# Side-chain swaps in a minibinder against an antibiotic biosynthesis monooxygenase

The target is an antibiotic biosynthesis monooxygenase from Acetobacteraceae.

Target sequence: MAGELTVIAELSIPPENREKFLEMCAYDSKHSNADEPDCHSFDVMTSNEDPNLIVLVEIYRDQAAFDVHLKTPHFQKFAEAVKTLGAKENNVRFFTRTAP

Starting binder: NNHHIKTREELIEEIDEVIDIIELFIENGEEAVSKEEIKEELEELLDALREYLGDPKTSKNIYEIFMKAGDLDEEAAKKIIKLLKKLKEKLEQ

Predicted starting complex, target first:
Amino acid sequence: MAGELTVIAELSIPPENREKFLEMCAYDSKHSNADEPDCHSFDVMTSNEDPNLIVLVEIYRDQAAFDVHLKTPHFQKFAEAVKTLGAKENNVRFFTRTAP
Amino acid sequence: NNHHIKTREELIEEIDEVIDIIELFIENGEEAVSKEEIKEELEELLDALREYLGDPKTSKNIYEIFMKAGDLDEEAAKKIIKLLKKLKEKLEQ
């Protein structure tokens, strides 16, 4: 939908923690889709060129919906995992969806 | 009729109060302020700040604050204070 907020997060993970981190990304995705009515999608992707580069593409109704996401237990557990598993957040970017 | 919408000065005061609470945690540990109390204060501040500061640059700072709060130790707490000071500076402009 037009006007939706897109959040794109890029993270690098130490190879020894990749599978556990992907489990935590999937956990965050599953609960975001199931428990947040205004999370429209939450996709977890791995790079075809660098298996330790992970991208999250999250779409929310608006900024208020993303603020709700930040307060959820599943986001808080994901944030803990980022630190404990040694993930490095390369960037996070925010976009307004103008199309479809 | 005006719902109480926080003024810029009131938001600056709330940021300073949260910073003081986090500094107490840094100085005295969880005995003075629990991690849960800090998270609750940050959540309340987020609601107040978002309504006032609705621009994309603050979205990254707020996101980073909540990322750091996910595993709150002295180092994370110091980074949260730095990010809160950036939000405060924006309000002061």

All structures and binding changes here are computed predictions, and none is confirmed by experiment.

1. The first mutant is K60→F/M67→F, both in binder helix 3. K60 rests on target V92, and M67 on target F75, A79 and V82. The upshot is much weaker predicted binding, with the binder in a different pose. F60 meets target F66, V92 and F94, while F67 lies against target A79, E80 and K83. A rigid ring may not fit where the flexible methionine does, though either swap could cause the shift.

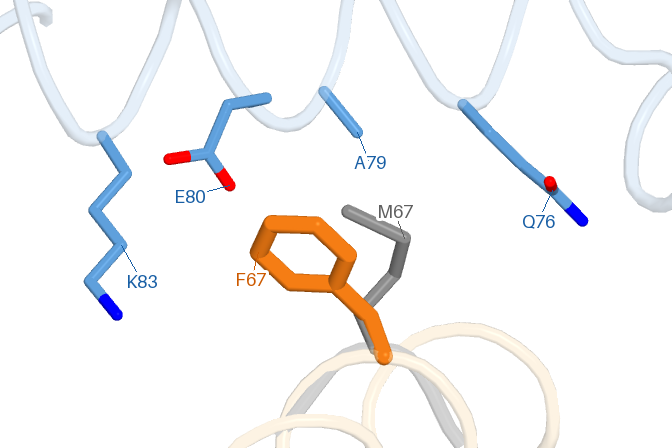
M67→F near target Q76, A79, E80 and K83, with the old binder laid onto the new pose, the old side chain gray, the new one orange and target residues blue. Only one of the repeated predictions is pictured each time, with dashes for its possible hydrogen bonds; the description keeps to bonds found in a majority of the models.

2. In L46→K/S59→Q, the helix 2 leucine being replaced touches target D67 and K71, and the helix 3 serine hydrogen-bonds to target Q63 and touches F94. This mutant is expected to bind far more weakly than the starting design. No reliable pose emerges, so contacts cannot explain the loss. A lysine beside target K71 could be repelled, and glutamine may crowd the serine's site.

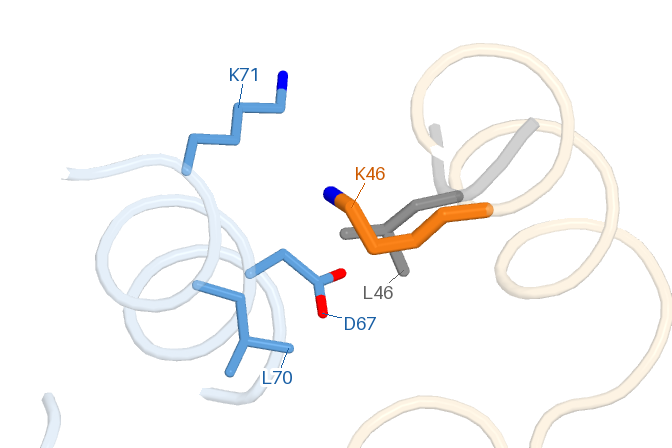
L46→K beside target D67, L70 and K71.

3. E64→S/D71→I removes two acids. E64, in helix 3, sits near the like-charged target E89. D71, in the following loop, touches target E80 and K83 and makes a backbone hydrogen bond with the latter. In the model, the swaps make the binder stickier, and both are kept. S64 only grazes target E89, and I71 lies against target E80 and K83. Binder M67 reaches target F78 and binder G70 gains a backbone hydrogen bond with target Q76, which binder E43 releases. Less repulsion and better nonpolar packing may both contribute.

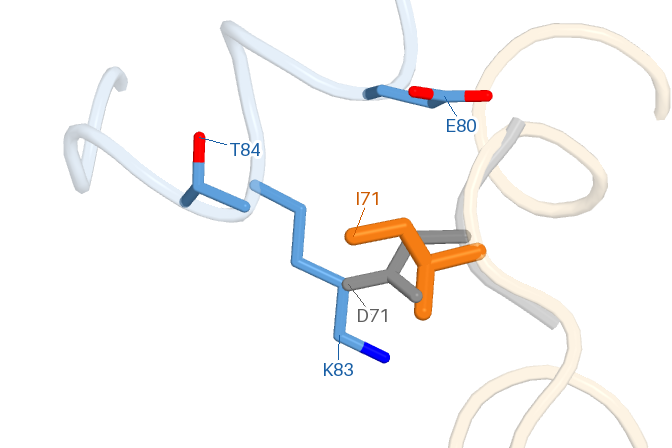
D71→I beside target E80, K83 and T84.

4. E43→R/M67→W alters a helix 2 glutamate that leans on target K71 and the methionine now nestled among target F75, F78, A79 and V82. The predicted verdict is a severely impaired binder relative to the best design so far. It has no dependable pose. Plausibly, tryptophan overfills the hydrophobic site, or arginine clashes with the charge of target K71.

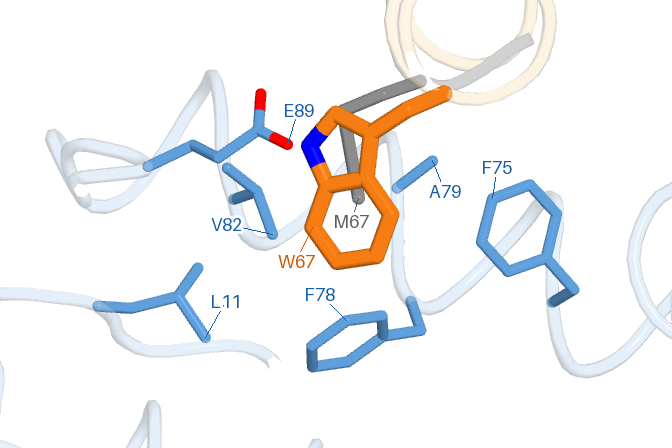
M67→W among target L11, F75, F78, A79, V82 and E89.

5. F66→Y/G70→A makes two small additions to helix 3. Binder F66 touches target L70, and binder G70 has only its backbone hydrogen bond with target Q76. The result is better predicted binding, and both swaps are carried forward. Y66 spans target L70 and K71, while A70 keeps the bond and adds contact with target A79 and E80. Binder L46 and R50 stop packing against target D67, and binder K60 against target V92. The added hydroxyl and methyl probably fill spare room, and alanine also favors a helix more than glycine does.

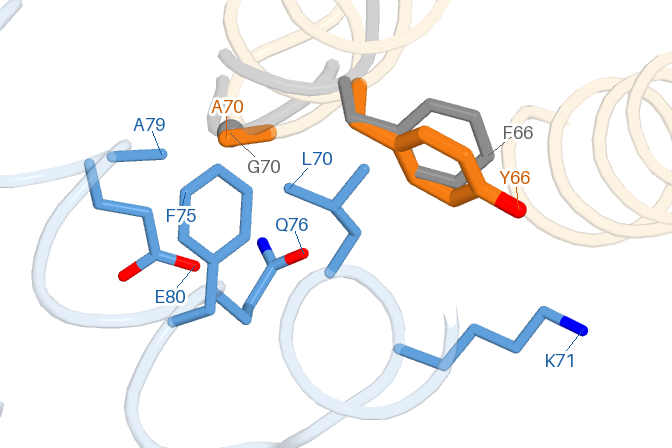
F66→Y and G70→A with target L70, K71, F75, Q76, A79 and E80.

6. S59→A/I71→D removes the serine hydroxyl that bonds to target Q63 beside F94, and the isoleucine resting on target E80 and K83. This mutant should bind more weakly than the best design so far. A59 hardly reaches either of the serine's partners. D71 forms a salt bridge and a backbone hydrogen bond with target K83 but leaves E80, and binder A70 loses its bond to target Q76. An exposed salt bridge may be too little to repay the lost packing and hydrogen bonds.

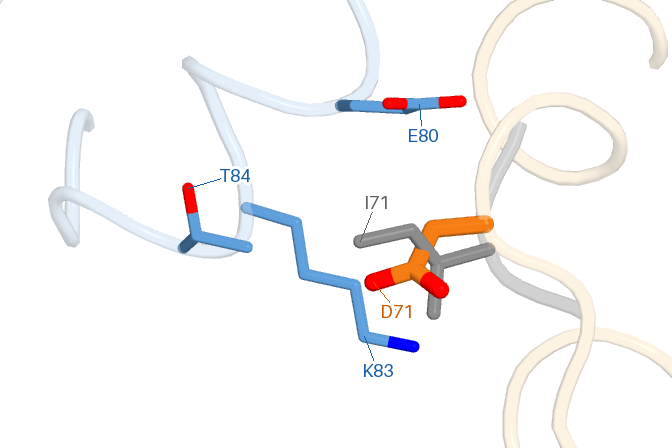
I71→D beside target E80, K83 and T84.

7. Y66→R/I71→N replaces the tyrosine lying across target L70 and K71 and the isoleucine on target E80 and K83. In the model, the pair leaves the binder much less sticky. R66 keeps both neighbors but brings positive charge close to target K71. N71 touches target K83 and makes a backbone hydrogen bond with it, but loses E80. Repulsion and a smaller nonpolar surface are likely costs, despite new contacts of binder R50 with target D67 and binder K60 with target F94.

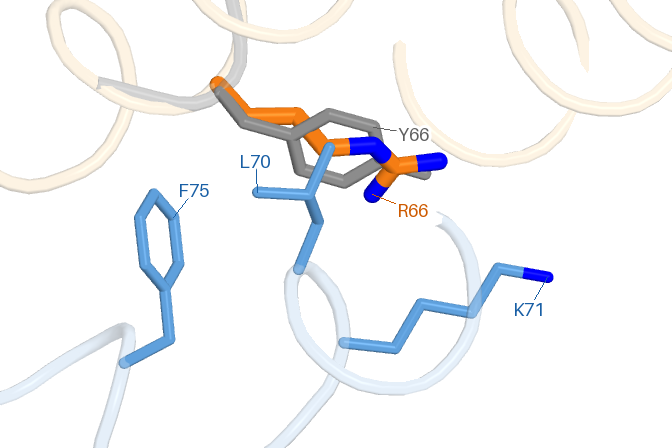
Y66→R beside target L70, K71 and F75.

8. Y63→S/A70→S puts two serines in helix 3. Binder Y63 contacts target F66, L70, F75, V92 and E89, hydrogen-bonding to the last. Binder A70 bonds through the backbone to target Q76 and touches A79 and E80. The computed verdict is a greatly impaired binder. No trustworthy pose is found. Removing the large ring would leave a hydrophobic patch uncovered, which seems the likelier cause, although the swaps are not tested apart.

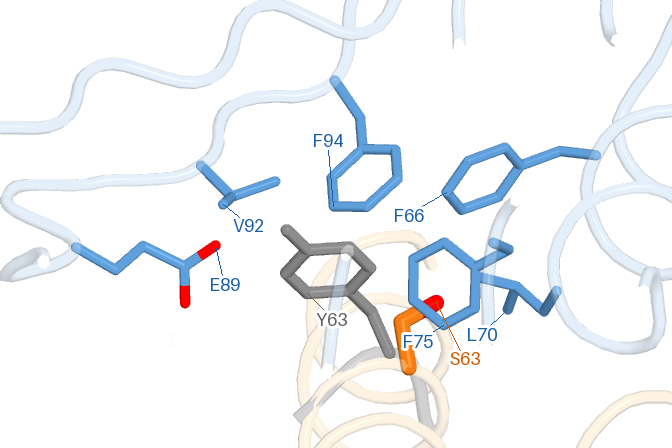
Y63→S laid onto the earlier pose, among target F66, L70, F75, E89, V92 and F94.

9. S59→F/M67→E changes the serine beside target Q63 and F94 and the methionine against target F75, A79 and V82. Here the binder is predicted to bind far worse. F59 touches both of the serine's neighbors but cannot make its hydrogen bond. E67 gives up the hydrophobic contacts and approaches the like-charged target E89, and binder A70 loses its bond to target Q76. An acid probably suits this site poorly, since it is costly to strip of water and has another acid nearby.

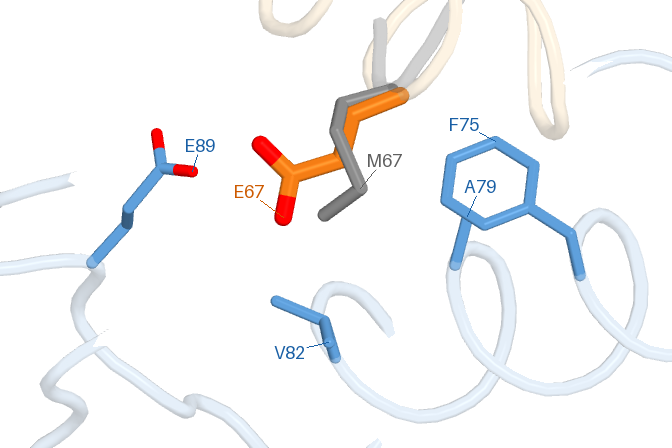
M67→E near target F75, A79, V82 and E89.

10. K39→F/D47→M lies in helix 2, where K39 only brushes target Q76 and D47 forms a salt bridge with target K71. The mutant is expected to bind more weakly than the best design so far. F39 finds no lasting partner, and M47 scarcely reaches target K71. Binder K60 regains target V92, but binder A70 loses its bond to target Q76. The swaps appear to surrender a charge pair for hydrophobic groups with little to rest on.

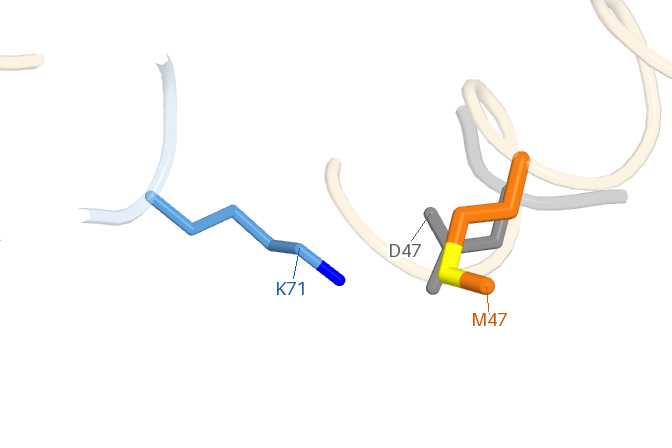
D47→M beside target K71.

11. P56→E/K60→Q lies early in helix 3. P56 has no stable target contact, and K60 only skims target V92 and F94. In the model, the swaps make the binder stickier, and both are kept. E56 lies against target R93 and F94, forming a salt bridge with the arginine and a hydrogen bond to the F94 backbone. Q60 touches target V92 and F94 and bonds to the V92 backbone. Binder Y66 picks up target F75 and binder M67 target F78, while the hydrogen bonds of binder S59 and Y63 lapse. The gain likely comes from polar side chains satisfying the exposed backbone of a target strand.

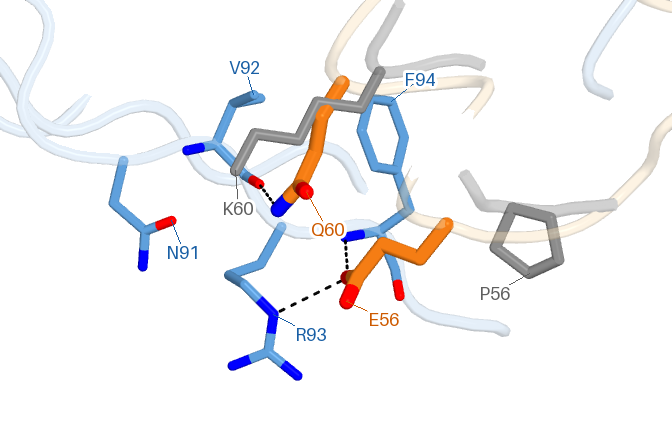
P56→E and K60→Q along target N91, V92, R93 and F94.

12. D47→Y/E56→G removes the aspartate paired with target K71, though also near the acidic target D67, and the glutamate holding target R93 and F94. The predicted verdict is an impaired binder. Y47 makes no steady contact, and G56 barely meets target F94. Around target E89, binder Y63 and S64 gain contacts and binder M67 loses one. The missing salt bridges probably outweigh this rearrangement.

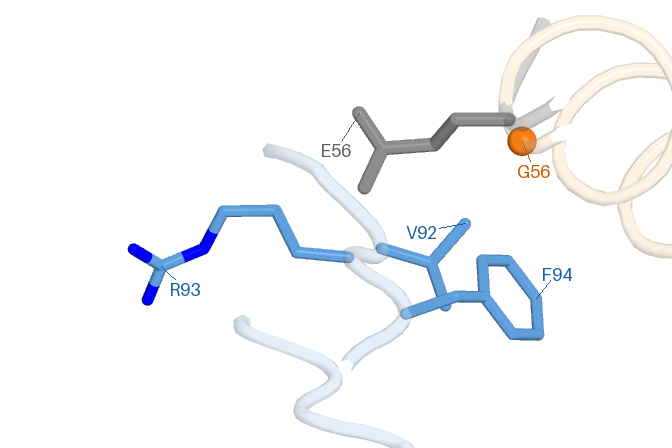
E56→G beside target V92, R93 and F94.

13. R50→N/I71→Q replaces a helix 2 arginine, which touches target Q63 and forms a salt bridge with D67, and the loop isoleucine on target E80 and K83. The outcome is far weaker predicted binding, in a changed pose. N50 bonds to the backbone of target L70. Q71 bonds to the backbone of target G86 and touches that residue and K88. Losing two widely separated holds may let the binder slide, so the new bonds say little about the original site.

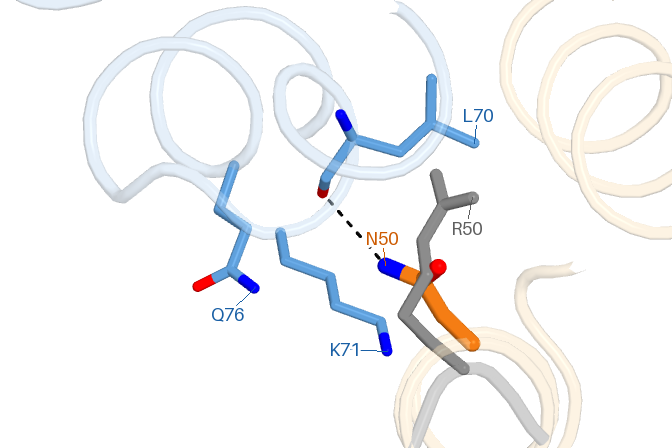
R50→N near target L70, K71 and Q76, with the old binder laid onto the new pose.

14. E43→K/Y66→I alters two neighbors of target K71, of which the tyrosine also covers target L70 and F75. This mutant should bind much more weakly than the best design so far. K43 still touches target K71, but I66 hardly reaches target L70 and F75. Farther off, binder E56 loses target R93 and binder Q60 stops packing against target V92. Isoleucine seems too short to replace the ring, and reversing the charge at 43 may add to the cost.

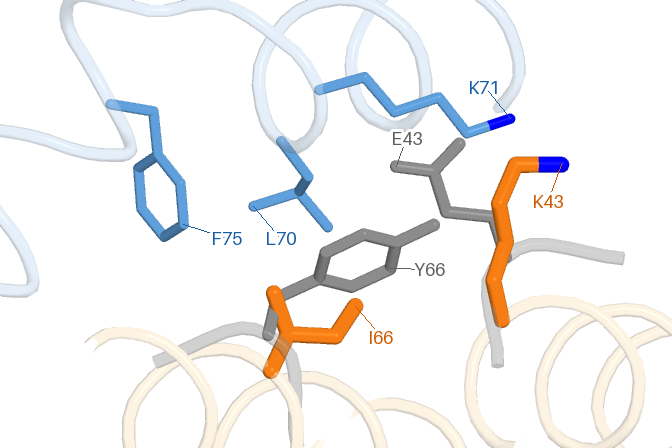
E43→K and Y66→I around target L70, K71 and F75.

15. S59→E/A70→L enlarges the serine against target F94 and the alanine set against target Q76, A79 and E80. In the model, the binder becomes far less sticky. No pose is reliable enough to interpret. Leucine may be too bulky where two helices approach so closely, and glutamate may be too large or too charged for the serine's place.

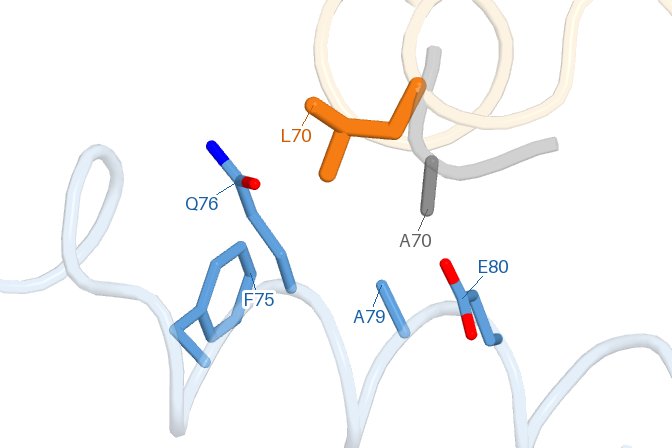
A70→L beside target F75, Q76, A79 and E80.

16. E56→R/Y66→F reverses the charge that pairs with target R93 beside F94 and removes the hydroxyl from the ring on target L70, K71 and F75. The computed verdict is an impaired binder. R56 instead touches target L5 and hydrogen-bonds to T96, while binder F66 retains only target L70. Binder L46 and S59 recover earlier contacts, but binder Q60 stops packing against target V92. The lost salt bridge and the ring's shorter reach probably both matter.

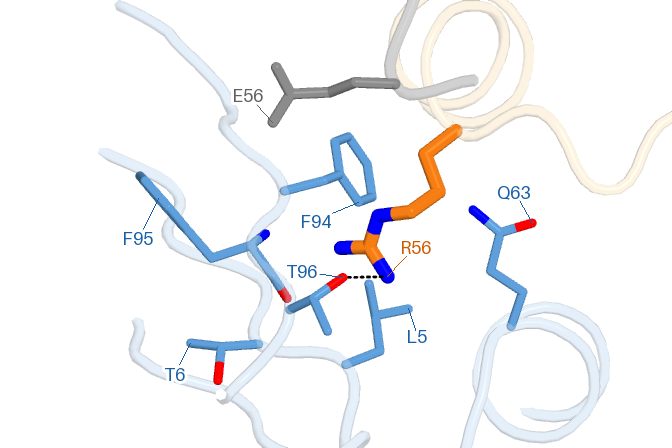
E56→R among target L5, T6, Q63, F94, F95 and T96, with the old binder laid onto the new pose.

The best design overall is mutant 11, which carries P56→E/K60→Q/E64→S/F66→Y/G70→A/D71→I. It is predicted to bind far better than the starting design, and its interface is modelled with confidence.

Final binder: NNHHIKTREELIEEIDEVIDIIELFIENGEEAVSKEEIKEELEELLDALREYLGDEKTSQNIYSIYMKAAILDEEAAKKIIKLLKKLKEKLEQ

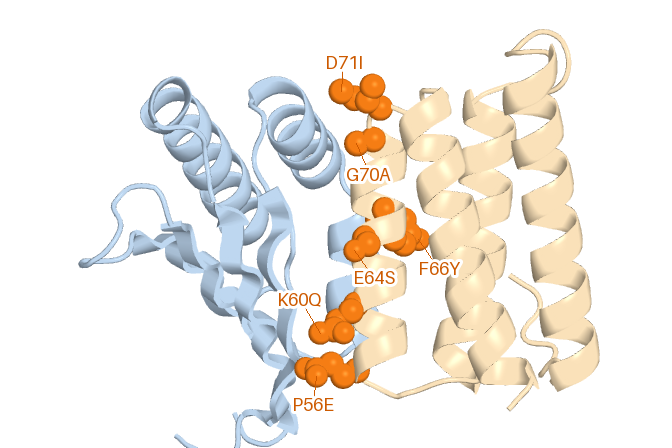
The final complex, with the target pale blue, the binder pale orange and the side chains that differ from the start as orange spheres.

Every mutant combines two swaps, so the preferences of single positions are inferences. The predictions favor a hydrophobic center on binder helix 3: a large ring at 63 over target F66, L70, F75 and V92, a flexible methionine at 67 against target F75, F78, A79 and V82, and tyrosine at 66 across target L70, K71 and F75. They favor small residues at binder 59 and 70, serine and alanine respectively, and a nonpolar isoleucine at 71 against target E80 and K83.

Around this center they favor matched polar groups. Binder E56 pairs with target R93, and both it and binder Q60 bond to the backbone of that strand. Binder E43 and D47 face target K71, while binder R50, K68 and D73 pair with target D67, E89 and K83, respectively.

The changes to avoid, as modelled, are positive charge facing target K71 or R93, acids at binder 64 or 67 near target E89, rings at binder 67, extra bulk at 59 or 70, polar residues at 71, and shrinking the tyrosines at 63 and 66.